# A nanobody against a GIY-YIG nuclease family protein

Target, a GIY-YIG nuclease family protein from Alphaproteobacteria: MVRTFHVYILTSVNRNVMYVGVTNNLENRLAEHRSGKGSAFTRRYQVHTLVHAEEYQYIEDAIAREKEIKGWRRSKKDALIEVTNPSWADLFETMVVIDPSLRSG

Starting nanobody (VHH): QVQLAETGGGLVQPGGARTLSCAASESIFKMYAMGWYRQAPGKPRELVAEISIVGILKYGDSLKGRFTISRDNAANTVNLQMNNLAPEDTALYYCNARREYSYSGDQYWGQGTQVTVSS

The two are predicted to dock like this:
Amino acid sequence: MVRTFHVYILTSVNRNVMYVGVTNNLENRLAEHRSGKGSAFTRRYQVHTLVHAEEYQYIEDAIAREKEIKGWRRSKKDALIEVTNPSWADLFETMVVIDPSLRSG
Amino acid sequence: QVQLAETGGGLVQPGGARTLSCAASESIFKMYAMGWYRQAPGKPRELVAEISIVGILKYGDSLKGRFTISRDNAANTVNLQMNNLAPEDTALYYCNARREYSYSGDQYWGQGTQVTVSS
């Protein structure tokens, strides 16, 4: 079975709060965050907007990248996001268009 | 039909930088993962970078940190920024569009643009 890993960045709607994570199943992890079953941090601050994601074949590369990003000043994280997502669009909304089952309803 | 137009190749000195661009129709951007592959003489074609239709980024294993893929929404292009180039980066660089989440699996290639790194 081929596994992939994702390093991802979530924000609150107003972008004031940011969460960096790694997962082996991005779609399920996003569903957990949005349903209130994510980390206590993301639940408390309503950090659900997916603004950035990177795919890795090996878990150690994903973990190293997660640690790297977490160590950056906020302005560097913003710059990373804006290179590919200058509008700070919620990438999850595009995922739901492709697979509507990702949204409960 | 589908047309992928690469620009930006050429001769570059070691340590230099270059941006490759691939223009595609809006419909390709909406339904296809866009990316760059390269092929050096005597070597198989390899992934350089790809951006999925949902915006997920993927980079080739040997290229992390030096190459960045990005989208220019005004130009409908996918760009590859290449920094700190070395002779080992000499290759024909191909734009690629690959249909995601589809039974067809359609895939399209540009004609390629040559990047040559020499002193």

The site combined a target strand, around Ala53 to Glu55, with helical surface at Val83, Thr84 and Leu91 to Ile98. The nanobody met it mainly through its CDR2 loop. Numbering is sequential along each chain and follows no antibody scheme.

All structures and binding changes here are computational predictions, and none was observed experimentally. Each step was compared with the baseline, the best design up to that point.

## CDR2 along the target strand

The first step combined V54A, G55V and L57H. In the binder's CDR2, Val54 had packed against target Thr94 and Met95, and Gly55 had grazed Ala53 and Leu91. Leu57 had formed backbone hydrogen bonds with target Ala53 and Glu55 while resting against Glu54 and Thr84. The predicted verdict was a severely impaired binder. No reliable pose emerged, and the loss could not be assigned to any one mutation.

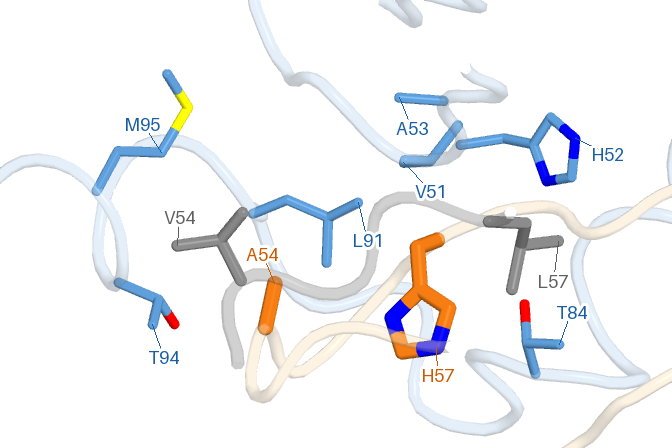
L57H and V54A near target Ala53, Thr84 and Met95, overlaid on the baseline pose, with old side chains gray, new ones orange and target residues blue. Dashes in these pictures mark polar contacts in a single prediction; only those that persist from model to model count as bonds in the text.

L57Y changed only the leucine lying against target Glu54 and Thr84. Predicted affinity was heavily compromised, and the complex could not be modelled with confidence. Backbone hydrogen bonds need close approach, which a long, rigid ring may have prevented.

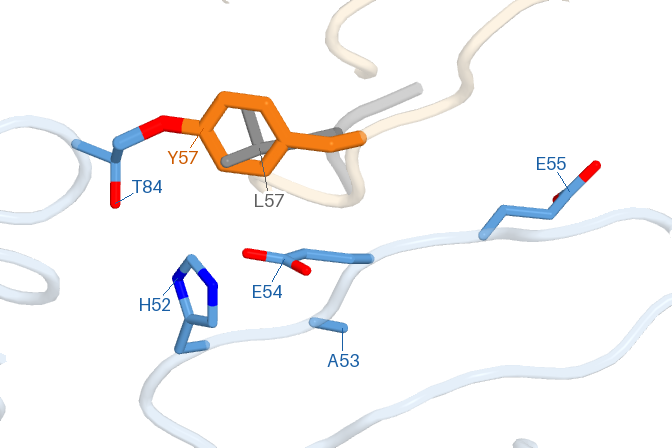
L57Y beside target Ala53, Glu54, Glu55 and Thr84.

Next came I53S, V54S and L57I, at binder residues that had touched target Ile98, the Thr94 and Met95 pair, and the strand, respectively. The takeaway was that predicted binding deteriorated sharply. No dependable pose remained. The small polar serines plausibly removed needed hydrophobic surface, although the mutations were not separated.

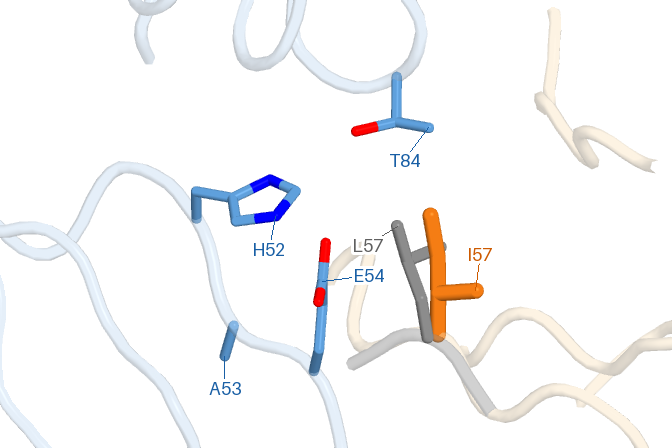
L57I near target Ala53, Glu54 and Thr84, overlaid on the baseline pose.

I51L altered a CDR2 residue that only brushed target Thr84. The model judged this an equivalent binder, and the baseline stood. Leucine made the same faint contact, so rearranging the branches apparently mattered little.

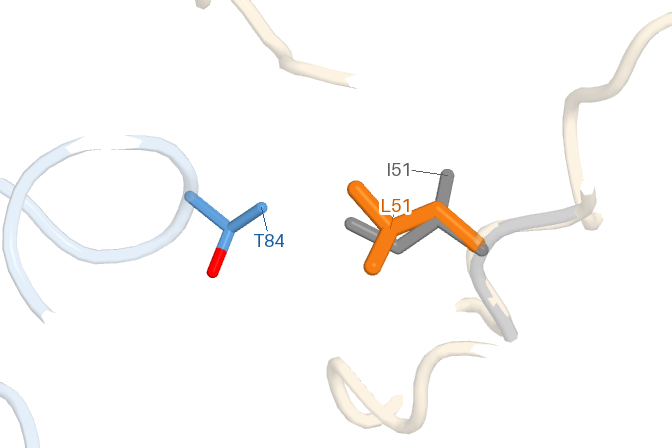
I51L beside target Thr84.

L57T returned to the leucine on the strand, next to target Glu54 and Thr84. Computed affinity fell steeply, with no trustworthy pose. Threonine generally suits strands, but it was probably too small or too polar to replace leucine's packing.

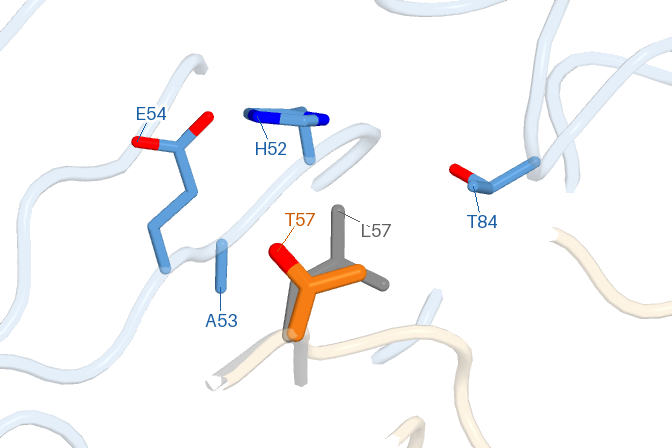
L57T near target Ala53, Glu54 and Thr84, overlaid on the baseline pose.

## The helical surface and the loops facing it

G55P, L57I and Y101K were made together. Binder Gly55 had scarcely reached target Ala53 and Leu91, Leu57 had paired with the strand, and Tyr101 in CDR3 had leaned on Ile98. Predicted binding improved, and this variant became the baseline.

Pro55 packed against target Thr84 and Leu91, while Ile57 kept the backbone bonds and the Thr84 contact. Lys101 formed a salt bridge with target Asp99, and binder Val54 traded Thr94 for Leu91. Proline may have stiffened the loop while adding nonpolar surface, but the credit belonged to the set. Isoleucine's acceptance here suggested that the serines had caused the earlier loss.

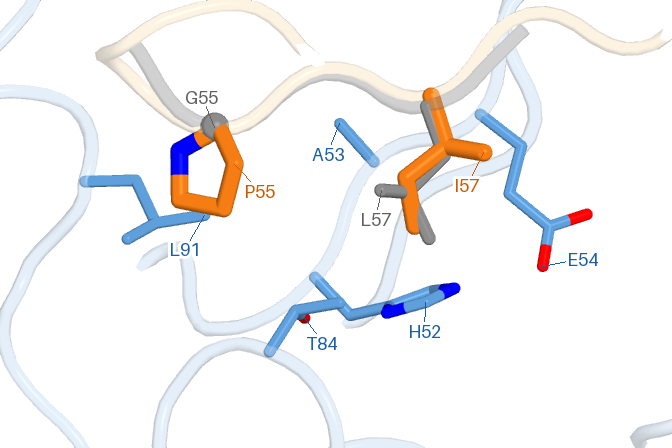
L57I and G55P among target Ala53, Glu54, Thr84 and Leu91.

The following step joined I51V, V54I and K58N. In the new baseline, binder Ile51 rested on target Thr84, Val54 on Leu91 and Met95, and Lys58 formed a salt bridge with Glu55. The verdict from the model was an impaired binder. Val51 lost steady contact and Asn58 barely reached Glu55. Ile54 added target Ile98 and framework Thr68 met Val83, but these gains apparently did not offset the lost packing and charge pair.

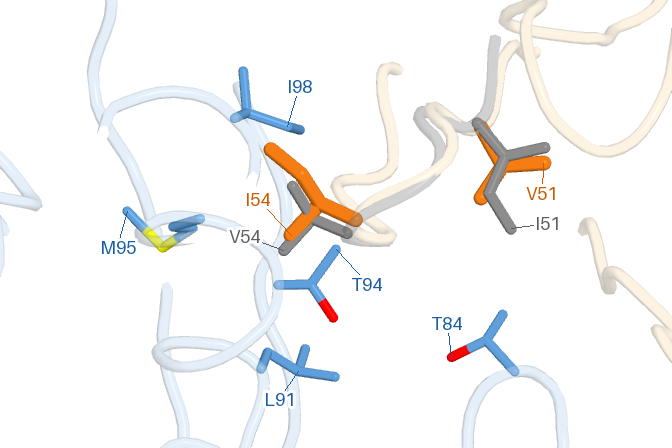
V54I and I51V with target Thr84, Leu91, Met95 and Ile98.

K101R exchanged the CDR3 lysine paired with target Asp99. Predicted affinity was essentially unaltered, and lysine stayed. Arginine preserved the salt bridge and added packing against Ile98 and Asp99, which suggested that either positive side chain would serve.

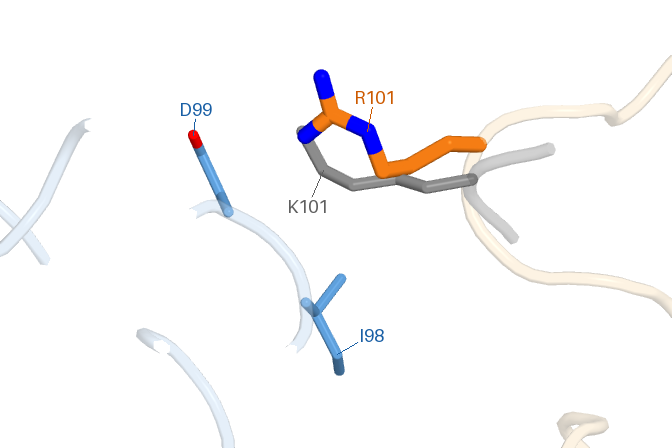
K101R beside target Ile98 and Asp99.

I53K, V54T and P55G changed consecutive CDR2 residues that had covered target Ile98, Leu91, Met95 and Thr84. In the prediction, binding deteriorated drastically, and no credible pose was found. Adding a charge and a hydroxyl against a largely nonpolar surface, while loosening the backbone, probably imposed several costs at once.

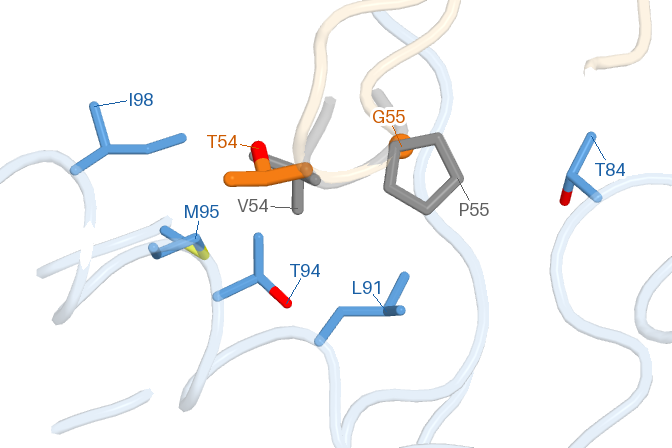
V54T and P55G near target Thr84, Leu91 and Met95, overlaid on the baseline pose.

I53Y replaced the binder isoleucine that had packed against target Ile98. The predicted verdict was an improved binder, and the mutation was carried forward. Tyr53 kept Ile98 and also reached Thr94. Its broad ring likely covered more of the helical surface than isoleucine could.

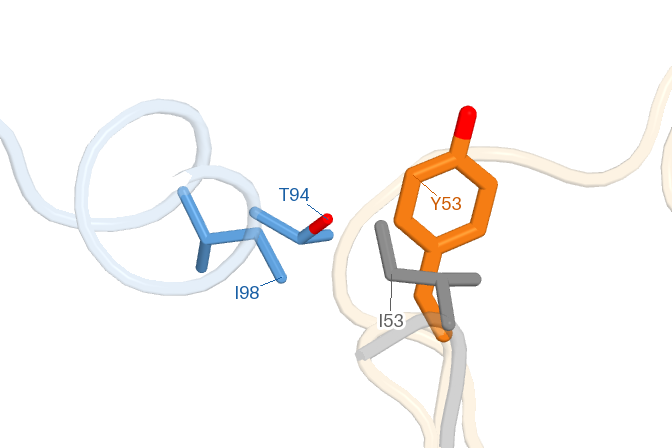
I53Y against target Thr94 and Ile98.

I51F, Y53M and I56E followed. Binder Ile51 had contacted target Thr84, Tyr53 had spanned Thr94 and Ile98, and Ile56 had sat on Ala53. Modelled affinity was badly compromised, and the pose became uncertain. Glutamate may have been ill suited to a packing position near the acidic target Glu54 and Glu55, though the added bulk at 51 or the lost ring at 53 could also have been responsible.

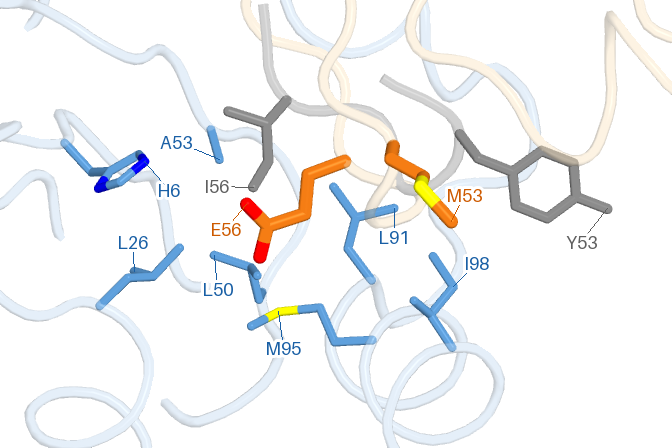
I56E and Y53M near target His6, Ala53 and Ile98, overlaid on the baseline pose.

## The rim of the interface

M31W changed a CDR1 methionine that lay against target Ile98. Predicted binding held steady, and the mutation was not kept. Tryptophan made no lasting target contact, implying that the methionine's contribution had been minor.

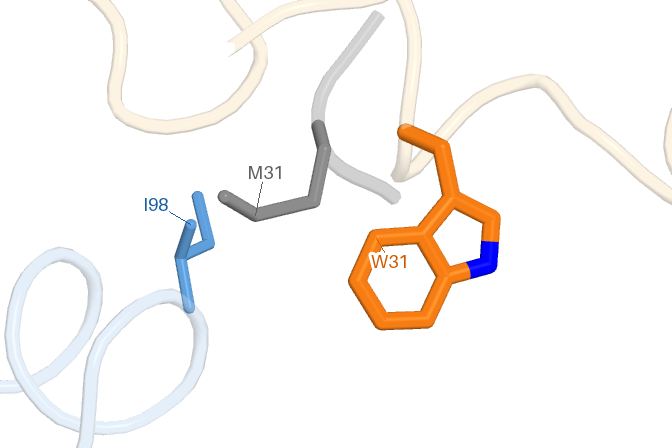
M31W near target Ile98.

Y59F removed the hydroxyl from a CDR2 tyrosine that had no stable contact with the target. The model rated the variant an improved binder, and it became the baseline. Phe59 packed against target Glu54, while binder Lys30 gained contact with Val97 and framework Ser70 with Val83. Without a hydroxyl to keep solvated, the ring may have settled more easily against the glutamate's carbon chain.

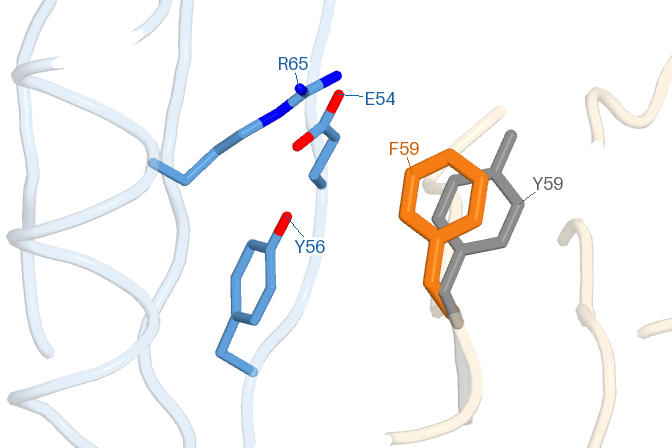
Y59F with target Glu54, Tyr56 and Arg65.

## The CDR2 tip and its neighbors

V54Y enlarged the binder valine seated on target Leu91 and Met95. Predicted affinity was severely compromised. Tyr54 touched Thr94, Met95 and Ile98 but no longer Leu91. Elsewhere, binder Met31 and Lys58 gained packing, while Lys30 lost target Val97. The contacts alone did not explain so large a drop, although the ring may have been too big for valine's seat.

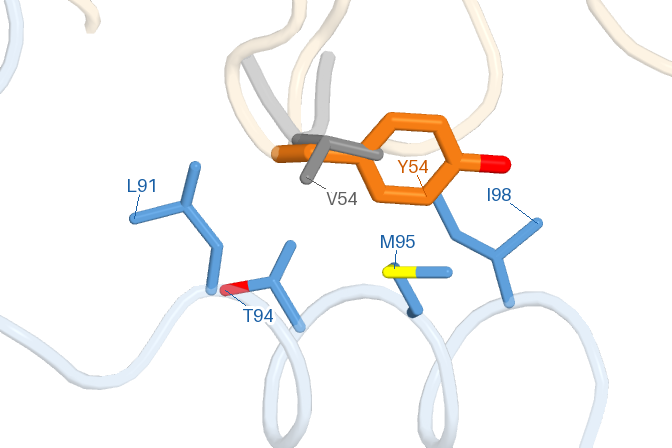
V54Y among target Leu91, Thr94, Met95 and Ile98.

P55R replaced the binder proline that now rested on target Leu91. Computed binding deteriorated greatly. Arg55 retained Leu91 and hydrogen bonded to the backbone of Thr84, and surrounding contacts shifted. An unfavorable approach between binder Asp61 and target Asp61 even disappeared. The likeliest inference was that these gains could not replace proline's compact shape and backbone restraint.

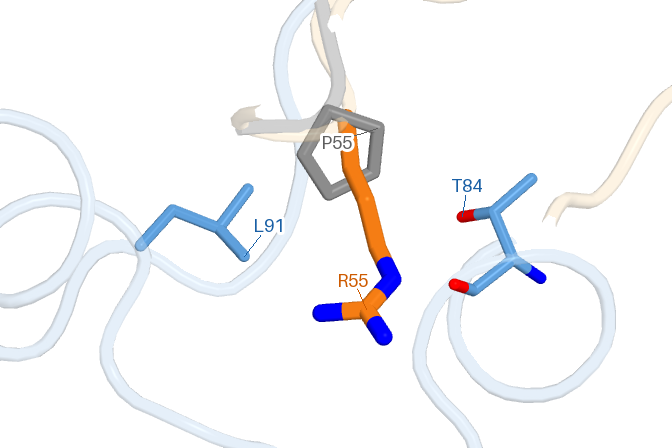
P55R beside target Thr84 and Leu91.

K30R, Y53S and F59Y were combined. Binder Lys30 had packed against target Val97 and Ile98, Tyr53 against Thr94 and Ile98, and Phe59 against Glu54. The predicted verdict was a strongly impaired binder. Arg30 and Tyr59 held no steady contact, and Ser53 only skimmed its partners. The result agreed with the earlier single mutations at 53 and 59, but left the effect of K30R unresolved.

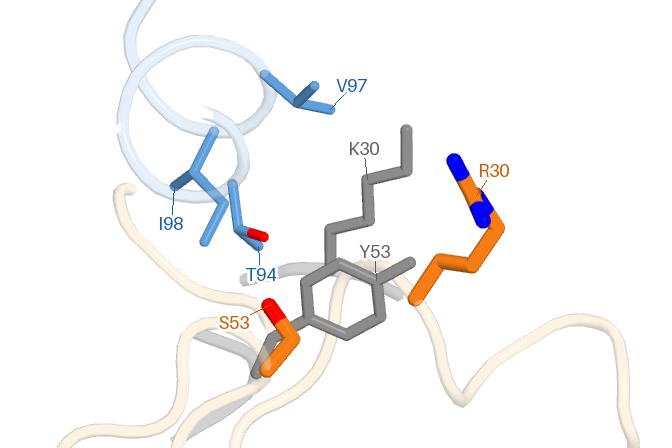
Y53S and K30R near target Thr94, Val97 and Ile98.

## The assembled interface

The best design carried I53Y, G55P, L57I, Y59F and Y101K. It had a confidently modelled interface and was predicted to bind far better than the starting nanobody.

Its sequence: QVQLAETGGGLVQPGGARTLSCAASESIFKMYAMGWYRQAPGKPRELVAEISYVPIIKFGDSLKGRFTISRDNAANTVNLQMNNLAPEDTALYYCNARREKSYSGDQYWGQGTQVTVSS

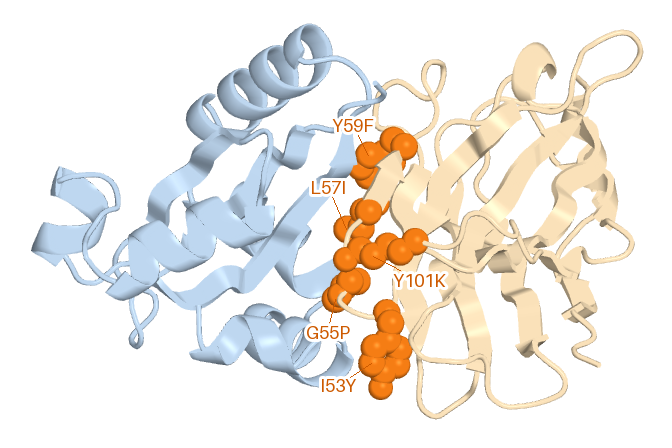
The final complex, with the target pale blue, the binder pale orange and side chains that differ from the start as orange spheres.

The predictions favored a largely hydrophobic CDR2 whose backbone paired with target Ala53 and Glu55. Binder position 57 supplied those bonds and accepted leucine or, alongside other mutations, isoleucine. Around it, the best design placed Ile51 on target Thr84, Ile56 along the strand and Phe59 on Glu54. On the helical side, the model preferred tyrosine at binder 53 across Thr94 and Ile98, compact valine at 54 on Leu91 and Met95, and proline at 55 on Leu91.

The periphery appeared more tolerant. Lysine and arginine were comparable at binder 101, as were methionine and tryptophan at 31. Neither the Lys58 nor the Lys101 salt bridge featured among the final modelled contacts, so their value remained uncertain.

The predictions argued against tyrosine or threonine at binder 57, tyrosine at 54 and arginine at 55. Less directly, they disfavored small polar or charged replacements at 53, 54 and 56. Overall, they favored nonpolar side chains sized to each position, and an added contact was no guarantee of a better design.